# Fitting a nanobody to the helices of a NifU family protein

A tyrosine stood out from one helix of the target, a bacterial NifU family protein, offering both a ring to pack against and a hydroxyl for hydrogen bonding. All three binding loops of the starting nanobody met it. Every structure and outcome here was computed, and none was confirmed by experiment.

Target: MGIFDPIRKQQEQASSSDASPQEQSTGSPVDTAIFAKVEPLIAQIRPYIQADGGDIELVRVENRVVYVRLQGACVGCPSSIYTLKMGVEARIVEMVPEVVSVEMI

Starting nanobody: QVQLVETGGGLVQPGGSLRLSCTASGFISSIGIMNWVRQAPGKGLEWLSGIDGLGTELYYADSVKGRFTISRDNAKNTLYLQMNSLQPDDTAVYFCAKTFRFLDEEELRRLNFDYWGQGTQVTVSS

The predicted pose of the binder on its target:
């Protein structure tokens, strides 16, 4: 139990630090294609969200719904997270029309 | 709901300058493009200029290129329009507007924006 823990932690740290999560859509081939199209859009949007003081992570696509983890830009501004979501959703749906919606988790 | 508020309008002589400001009443994301639009008396809306939230993409209508300068101050969440060499034809109500979409210039001219200010009057007259 204890001897392999340092090696596992080193491999897990390397995986968690450099390897992106291999979470992809759990749904249809359509959802897999959507994930591939949305991933670069999230990367394009991310600097704007970070400039606002927040962050965004693409988590998965399921039933043509894009799920993101979105950190708000302003503590104590309840509407800030919804404003960010509106901007993210507008961009994604513009470029990937098959997306039904973008939801926060 | 976030509201956009324009200030800095007024009466100016031909050849003069004005600087318009646009501030939000709350948080507004830097995603997308902030814009200036005007409506001259008896005319339709005319898109003038746009800037993205990072200040790296700037757009100008030919009618104002070289005379008007769009800029933003992200720390103050404020959009500016510096207007130089003003002429009577520049008399209008000036609006700021926000889209969350990253549109090219042709699409921006369609004026499909998500938030609009109430406008500020600019009058160029001797």
């Amino acid at each position: 139990m204890g001897i392999f823990d340092p090696i596992r932690k080193q491999q897990e740290q390397a995986s968690s630090s450099d390897a992106s999560p291999q979470e992809q859509s759990t749904g249809s081939p359509v959802d897999t294609a959507i994930f591939a199209k949305v991933e670069p859009l999230i990367a394009q949007i991310r600097p704007y969200i970070q400039a606002d003081g927040g962050d965004i992570e693409l988590v998965r696509v399921e039933n043509r719904v894009v799920y993101v983890r979105l950190q708000g830009a302003c503590v104590g501004c309840p509407s800030s997270i919804y404003t960010l979501k509106m901007g993210v959703e507008a961009r994604i749906v513009e470029m990937v029309p098959e997306v039904v919606s973008v939801e926060m988790i | 709901q976030v509201q956009l508020v324009e200030t800095g309008g007024g009466l100016v002589q031909p050849g003069g300058s004005l600087r318009l400001s646009c501030t939000a009443s709350g948080f507004i994301s830097s995603i997308g493009i902030m814009n200036w639009v005007r409506q001259a008396p008896g005319k339709g809306l005319e898109w003038l200029s746009g800037i993205d939230g990072l200040g790296t993409e700037l757009y100008y209508a030919d009618s104002v290129k070289g005379r008007f300068t769009i800029s933003r101050d992200n720390a103050k969440n404020t959009l500016y329009l510096q207007m130089n060499s003003l002429q009577p034809d520049d008399t209008a109500v000036y609006f700021c507007a926000k889209t969350f979409r990253f549109l090219d210039e042709e699409e921006l001219r369609r004026l499909n924006f998500d938030y609009w200010g109430q406008g500020t009057q600019v009058t160029v007259s001797s």

Numbering runs sequentially along each chain, without an antibody scheme. The tyrosine, target Y48, lay near an aspartate, target D52, and a hydrophobic patch shared with a second helical stretch. Each variant was made from the best design so far, the baseline, and compared with it.

## CDR2, CDR1 and the tyrosine's helix

The first mutation, G53A, added a methyl group to a CDR2 glycine that only grazed target Y48. Carrying it, the nanobody was predicted to bind more weakly. No reliable pose emerged, but the loop may have needed glycine's small size or backbone freedom.

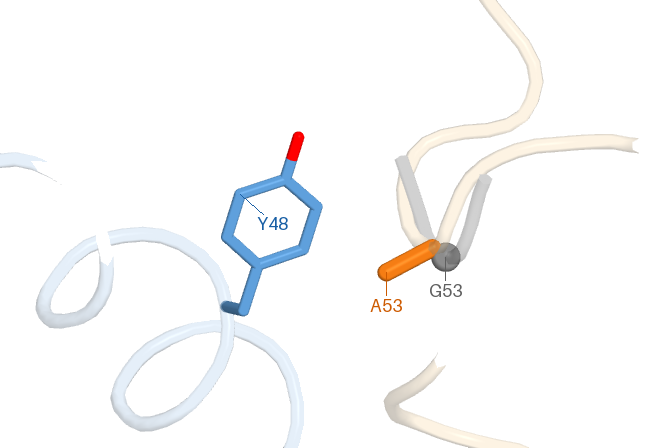
G53A overlaid on the baseline pose near target Y48, with the old side chain gray, the new one orange and target residues blue. Each close-up shows one of several predicted models, with close polar atoms joined by dashes; the text follows the consensus of the predictions, so the two can differ.

Next came S29D, L54K and F100K. Binder S29 had hydrogen-bonded to target D52 and touched L84, L54 had rested on target P47 and Y48, and F100 had covered target T83, M86 and G87. The trio gave looser predicted binding and no dependable pose. Repulsion between aspartates or charges on nonpolar surfaces could have been responsible.

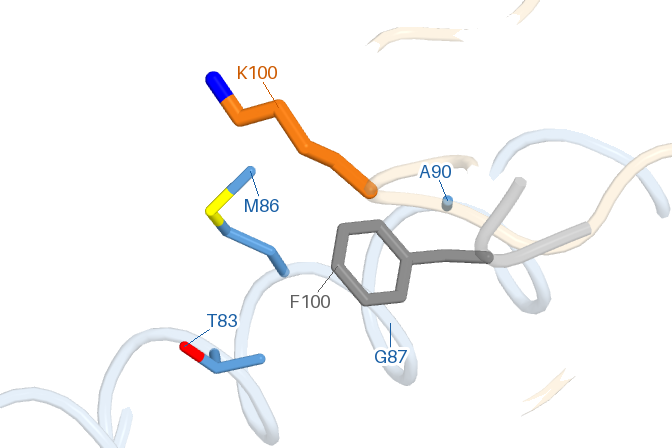
F100K overlaid on the baseline pose, with target T83, M86, G87 and A90.

L54Y alone put an aromatic ring where leucine had met target P47 and Y48. Against the baseline, modelled binding diminished. The complex was uncertain, though a rigid ring might have fitted this spot poorly.

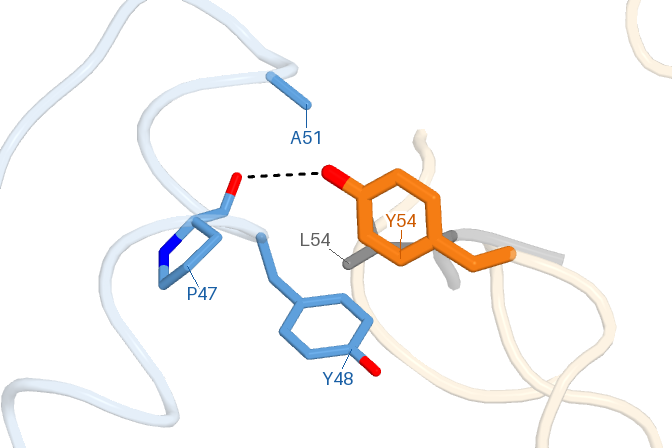
L54Y beside target P47, Y48 and A51.

S29L replaced the serine between target D52 and L84. The computed verdict was unfavorable, with no convincing placement. Leucine's side chain cannot hydrogen-bond to aspartate, and its bulk may have added to the cost.

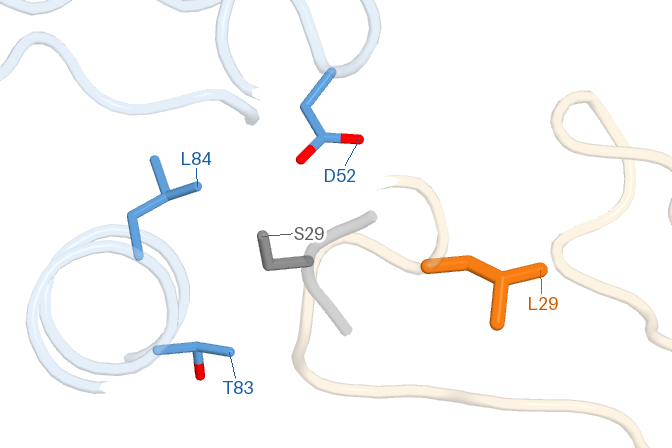
S29L overlaid on the baseline pose, with target D52, T83 and L84.

Another variant combined F27G, S30D and Y115I. Binder F27 had spanned target D52, A73, S80, T83 and L84, S30 had hydrogen-bonded to target D52, and Y115 had brushed target M86. It was predicted to be a weaker binder, and its pose was unresolved. Losing a broad ring and pairing two acids were both plausible causes.

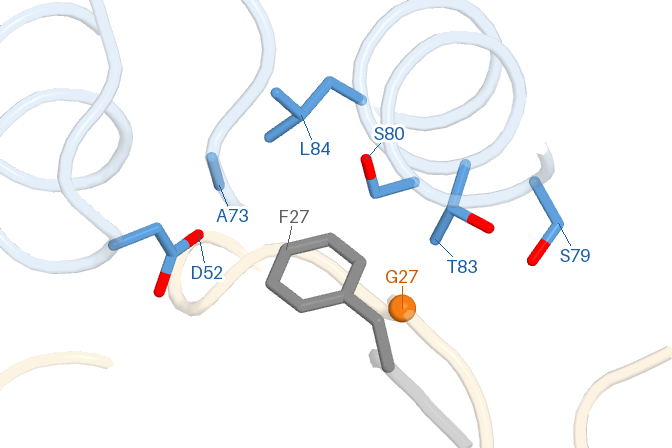
F27G overlaid on the baseline pose, with target D52, A73, S80, T83 and L84.

L54V shortened the side chain lying on target P47 and Y48. Predicted binding loosened, leaving no trustworthy contacts to inspect. Since valine and tyrosine both fell short, leucine's shape probably mattered as well as its hydrophobicity.

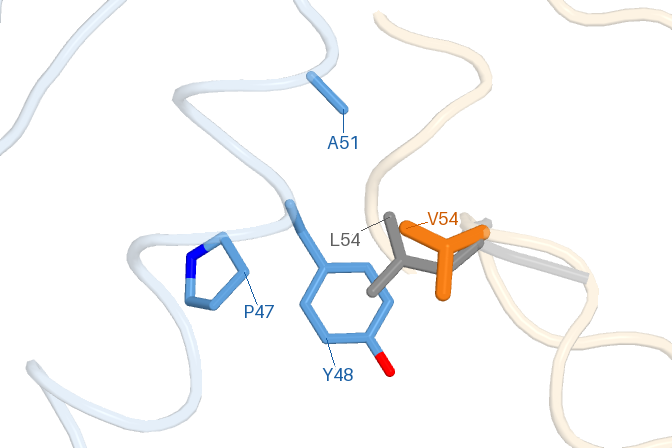
L54V overlaid on the baseline pose, with target P47, Y48 and A51.

S30D, I31L and L54F changed the serine bonded to target D52, the isoleucine nestled among target I45, I49, G87 and V88, and the leucine on target P47 and Y48. Expected binding fell below the baseline, which was still the starting design. No clear pose formed, and the three effects could not be separated.

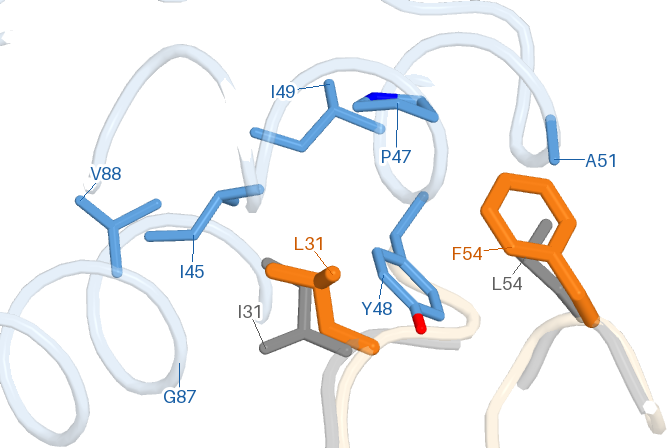
I31L and L54F overlaid on the baseline pose, with target I45, P47, Y48, I49 and V88.

S30R placed a long, positive side chain where serine had bonded to target D52 through both backbone and hydroxyl. The prediction was favorable, and this variant became the baseline. R30 kept the backbone bond and lay against target A51 and D52, although binder F27 lost target T83 and L84, and F100 lost target G87. Added packing and a positive charge near the aspartate may have helped, but no salt bridge appeared.

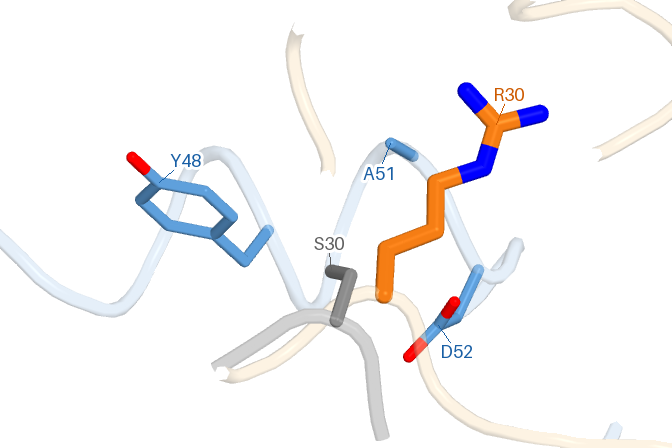
S30R beside target Y48, A51 and D52.

## CDR3 and the patch between the helices

I31L, F102L and N112D came together. In the new baseline, I31 touched target I45, I49 and T83, F102 leaned on target Y48, and N112 had no consistent partner. This nanobody was predicted to bind about as well as the baseline and was not kept. L31 reached target I45, Y48, G87 and V88, L102 met target Q44 and Y48, and D112 stayed uninvolved. Apparently one packing arrangement had replaced a comparable one.

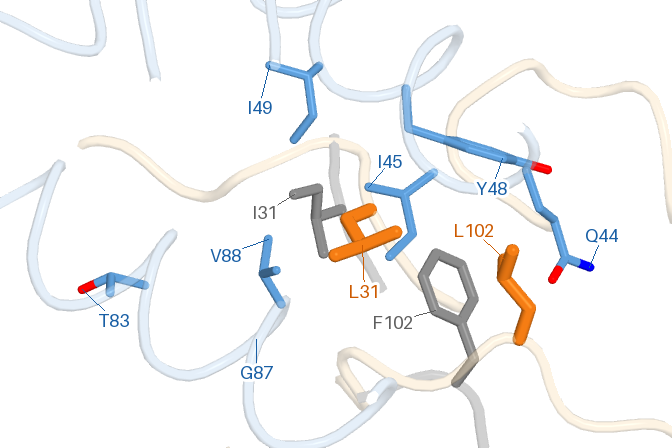
I31L and F102L among target Q44, I45, Y48, G87 and V88.

F102L was then made alone, exchanging the ring on target Y48 for a smaller, branched group. Predicted binding became far looser. L102 still touched target Y48, while binder R101 lost target A90 and F100 regained target G87. Those modest shifts did not explain so large a drop, but the previous variant suggested that L102 depended on accompanying changes.

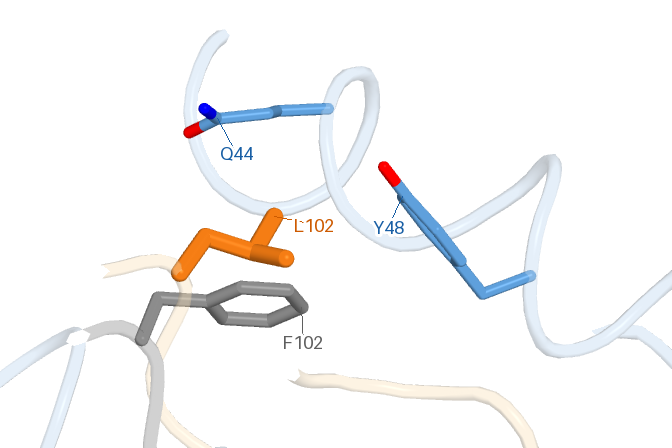
F102L beside target Q44 and Y48.

The next variant joined I31L and F102L with L103G, altering the same two contacts at target I45 and Y48, plus a leucine with no stable target contact. Modelled binding improved, and all three mutations entered the baseline. L31 sat against target I45, Y48 and G87. L102 met target Q44 and Y48 and made a backbone hydrogen bond to target R91, while binder Y115 gained target Y82. G103 had no lasting contact itself. It may have let the loop settle differently, though no variant tested it alone.

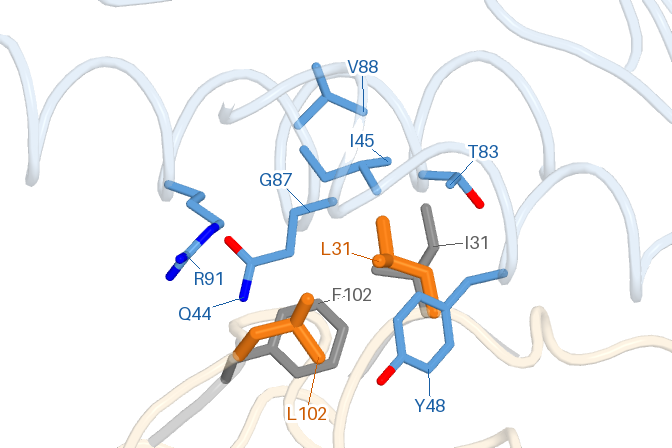
I31L and F102L among target Q44, I45, Y48, G87 and R91.

F100H, R101G and D114I reworked CDR3. F100 had covered target Y82, M86 and G87, R101 had formed a salt bridge with target E94, and D114 had touched target M86. The computed effect was strongly detrimental, with no credible pose. A more polar ring and the missing arginine could each have weakened the hold on this helix.

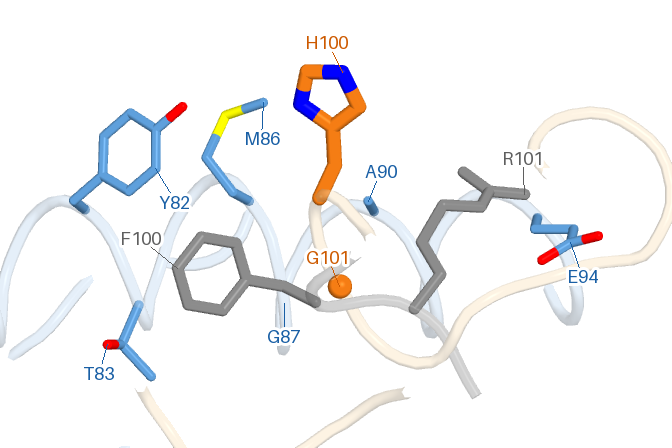
F100H and R101G overlaid on the baseline pose, with target Y82, M86, G87 and E94.

S29Y, F100D and L102D replaced the serine bonded to target D52, the ring over target Y82, M86 and G87, and the leucine on target Q44 and Y48. The nanobody was predicted to be a far weaker binder and could not be placed reliably. Burying aspartates is costly, and tyrosine may have crowded the serine's site.

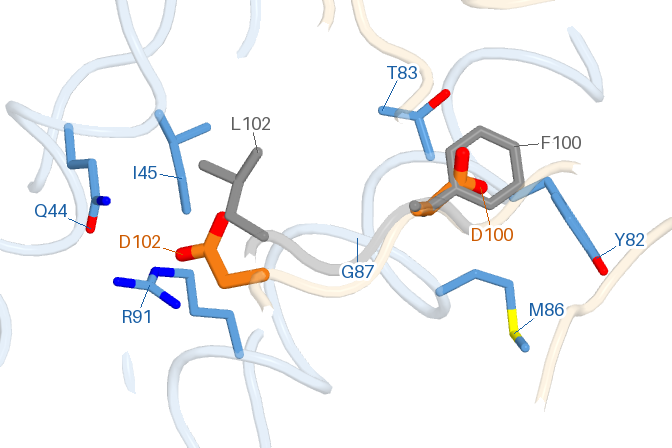
F100D and L102D overlaid on the baseline pose, with target Q44, Y82, M86, G87 and R91.

## The contact loops and their supporting residues

I33Y, L58I and T99V changed one residue in each loop, none in regular contact with the target. Predicted binding tightened, and the trio was carried forward. The new side chains also stayed off the target, but binder F27 traded target S79 for C74 and S80, S29 gained target L84, and F100 lost target Y82 and M86. The benefit was probably indirect, through loop positioning, and could not be assigned to one mutation.

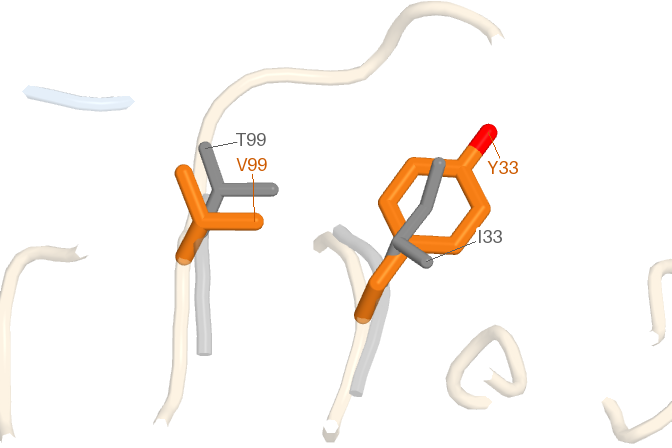
I33Y and T99V, with no target residue near enough to be drawn.

F27L, L54M and E57M followed. F27 had lain against target D52, C74 and S80, L54 against target P47 and Y48, and E57 had skimmed target Y48. Relative to the baseline, expected binding dropped sharply, and the pose was uncertain. All three replacements were nonpolar, suggesting again that hydrophobicity alone was not enough.

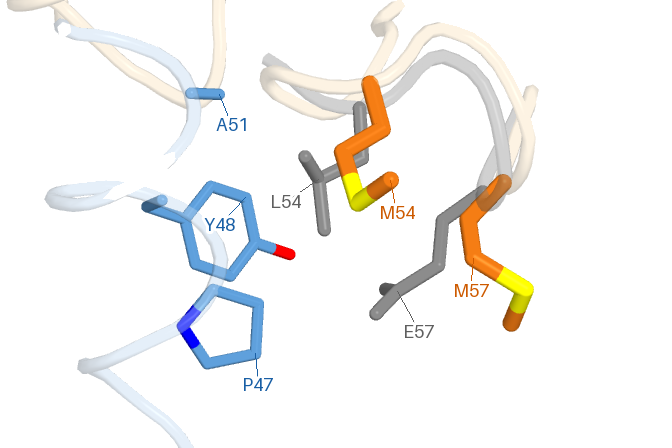
L54M and E57M overlaid on the baseline pose, with target P47, Y48 and A51.

L54Q, R101N and L102T introduced neutral polar groups. L54 had contacted target P47 and Y48, R101 target A90 and R91, and L102 target Q44, I45 and Y48. The prediction was heavily unfavorable, with no settled complex. Removing leucines from two contacts with the target's tyrosine was a plausible cause, as was shortening the arginine.

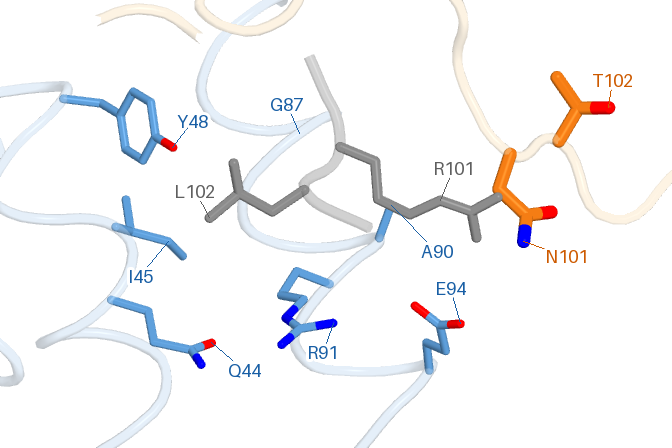
R101N and L102T overlaid on the baseline pose, with target Q44, I45, Y48, A90 and R91.

L31I, Y33F and G103L restored two starting residues and removed a hydroxyl. Of the three, only L31 had consistently touched the target, at I45, Y48 and L84. The variant was predicted to bind far more weakly. I31 met target I45, Y48 and I49, while binder S29, F100 and R101 lost target L84, T83 and A90, respectively. As with F102L alone, L102 was paired with I31 and L103, a combination that seemed to fit poorly, although Y33F may have contributed.

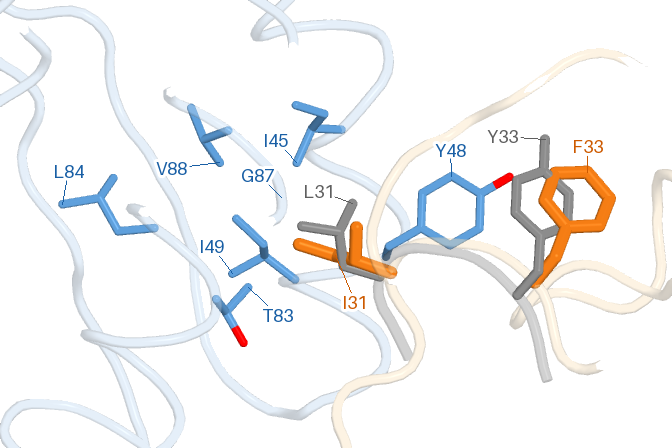
L31I and Y33F, with target I45, Y48, I49, T83 and L84.

## The whole interface

The best design carried S30R, I31L, I33Y, L58I, T99V, F102L and L103G. It was predicted to bind far better than the starting nanobody, with moderate confidence in the modelled interface.

Final nanobody: QVQLVETGGGLVQPGGSLRLSCTASGFISRLGYMNWVRQAPGKGLEWLSGIDGLGTEIYYADSVKGRFTISRDNAKNTLYLQMNSLQPDDTAVYFCAKVFRLGDEEELRRLNFDYWGQGTQVTVSS

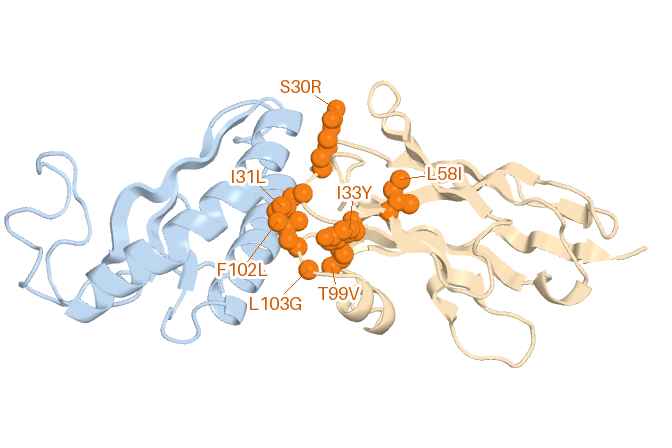
The final complex, with the target pale blue, the binder pale orange and side chains that differ from the start as orange spheres.

The predictions favored surrounding target Y48 with leucines at binder positions 31, 54 and 102, alongside a hydrogen bond from the binder's own D52, which was never varied. Every variant that replaced L54 fared worse. L102 was favored in company with L31 and G103, and strongly disfavored alone.

Around target D52, they favored an aromatic ring at binder position 27, a small hydrogen-bonding serine at 29 and arginine at 30. Along the second helical stretch, the best design kept F100 on target T83, Y115 hydrogen-bonded to that threonine, and R101 against target A90 and R91, with binder Y33, I58 and V99 favored as a set behind the contacts. Evidence for F27, F100, R101 and Y115 came only from combined mutations.

The predictions argued against adding bulk at binder positions 29 and 53. More tentatively, they discouraged acids near target D52 and charged or polar replacements at binder positions 54, 100 and 102.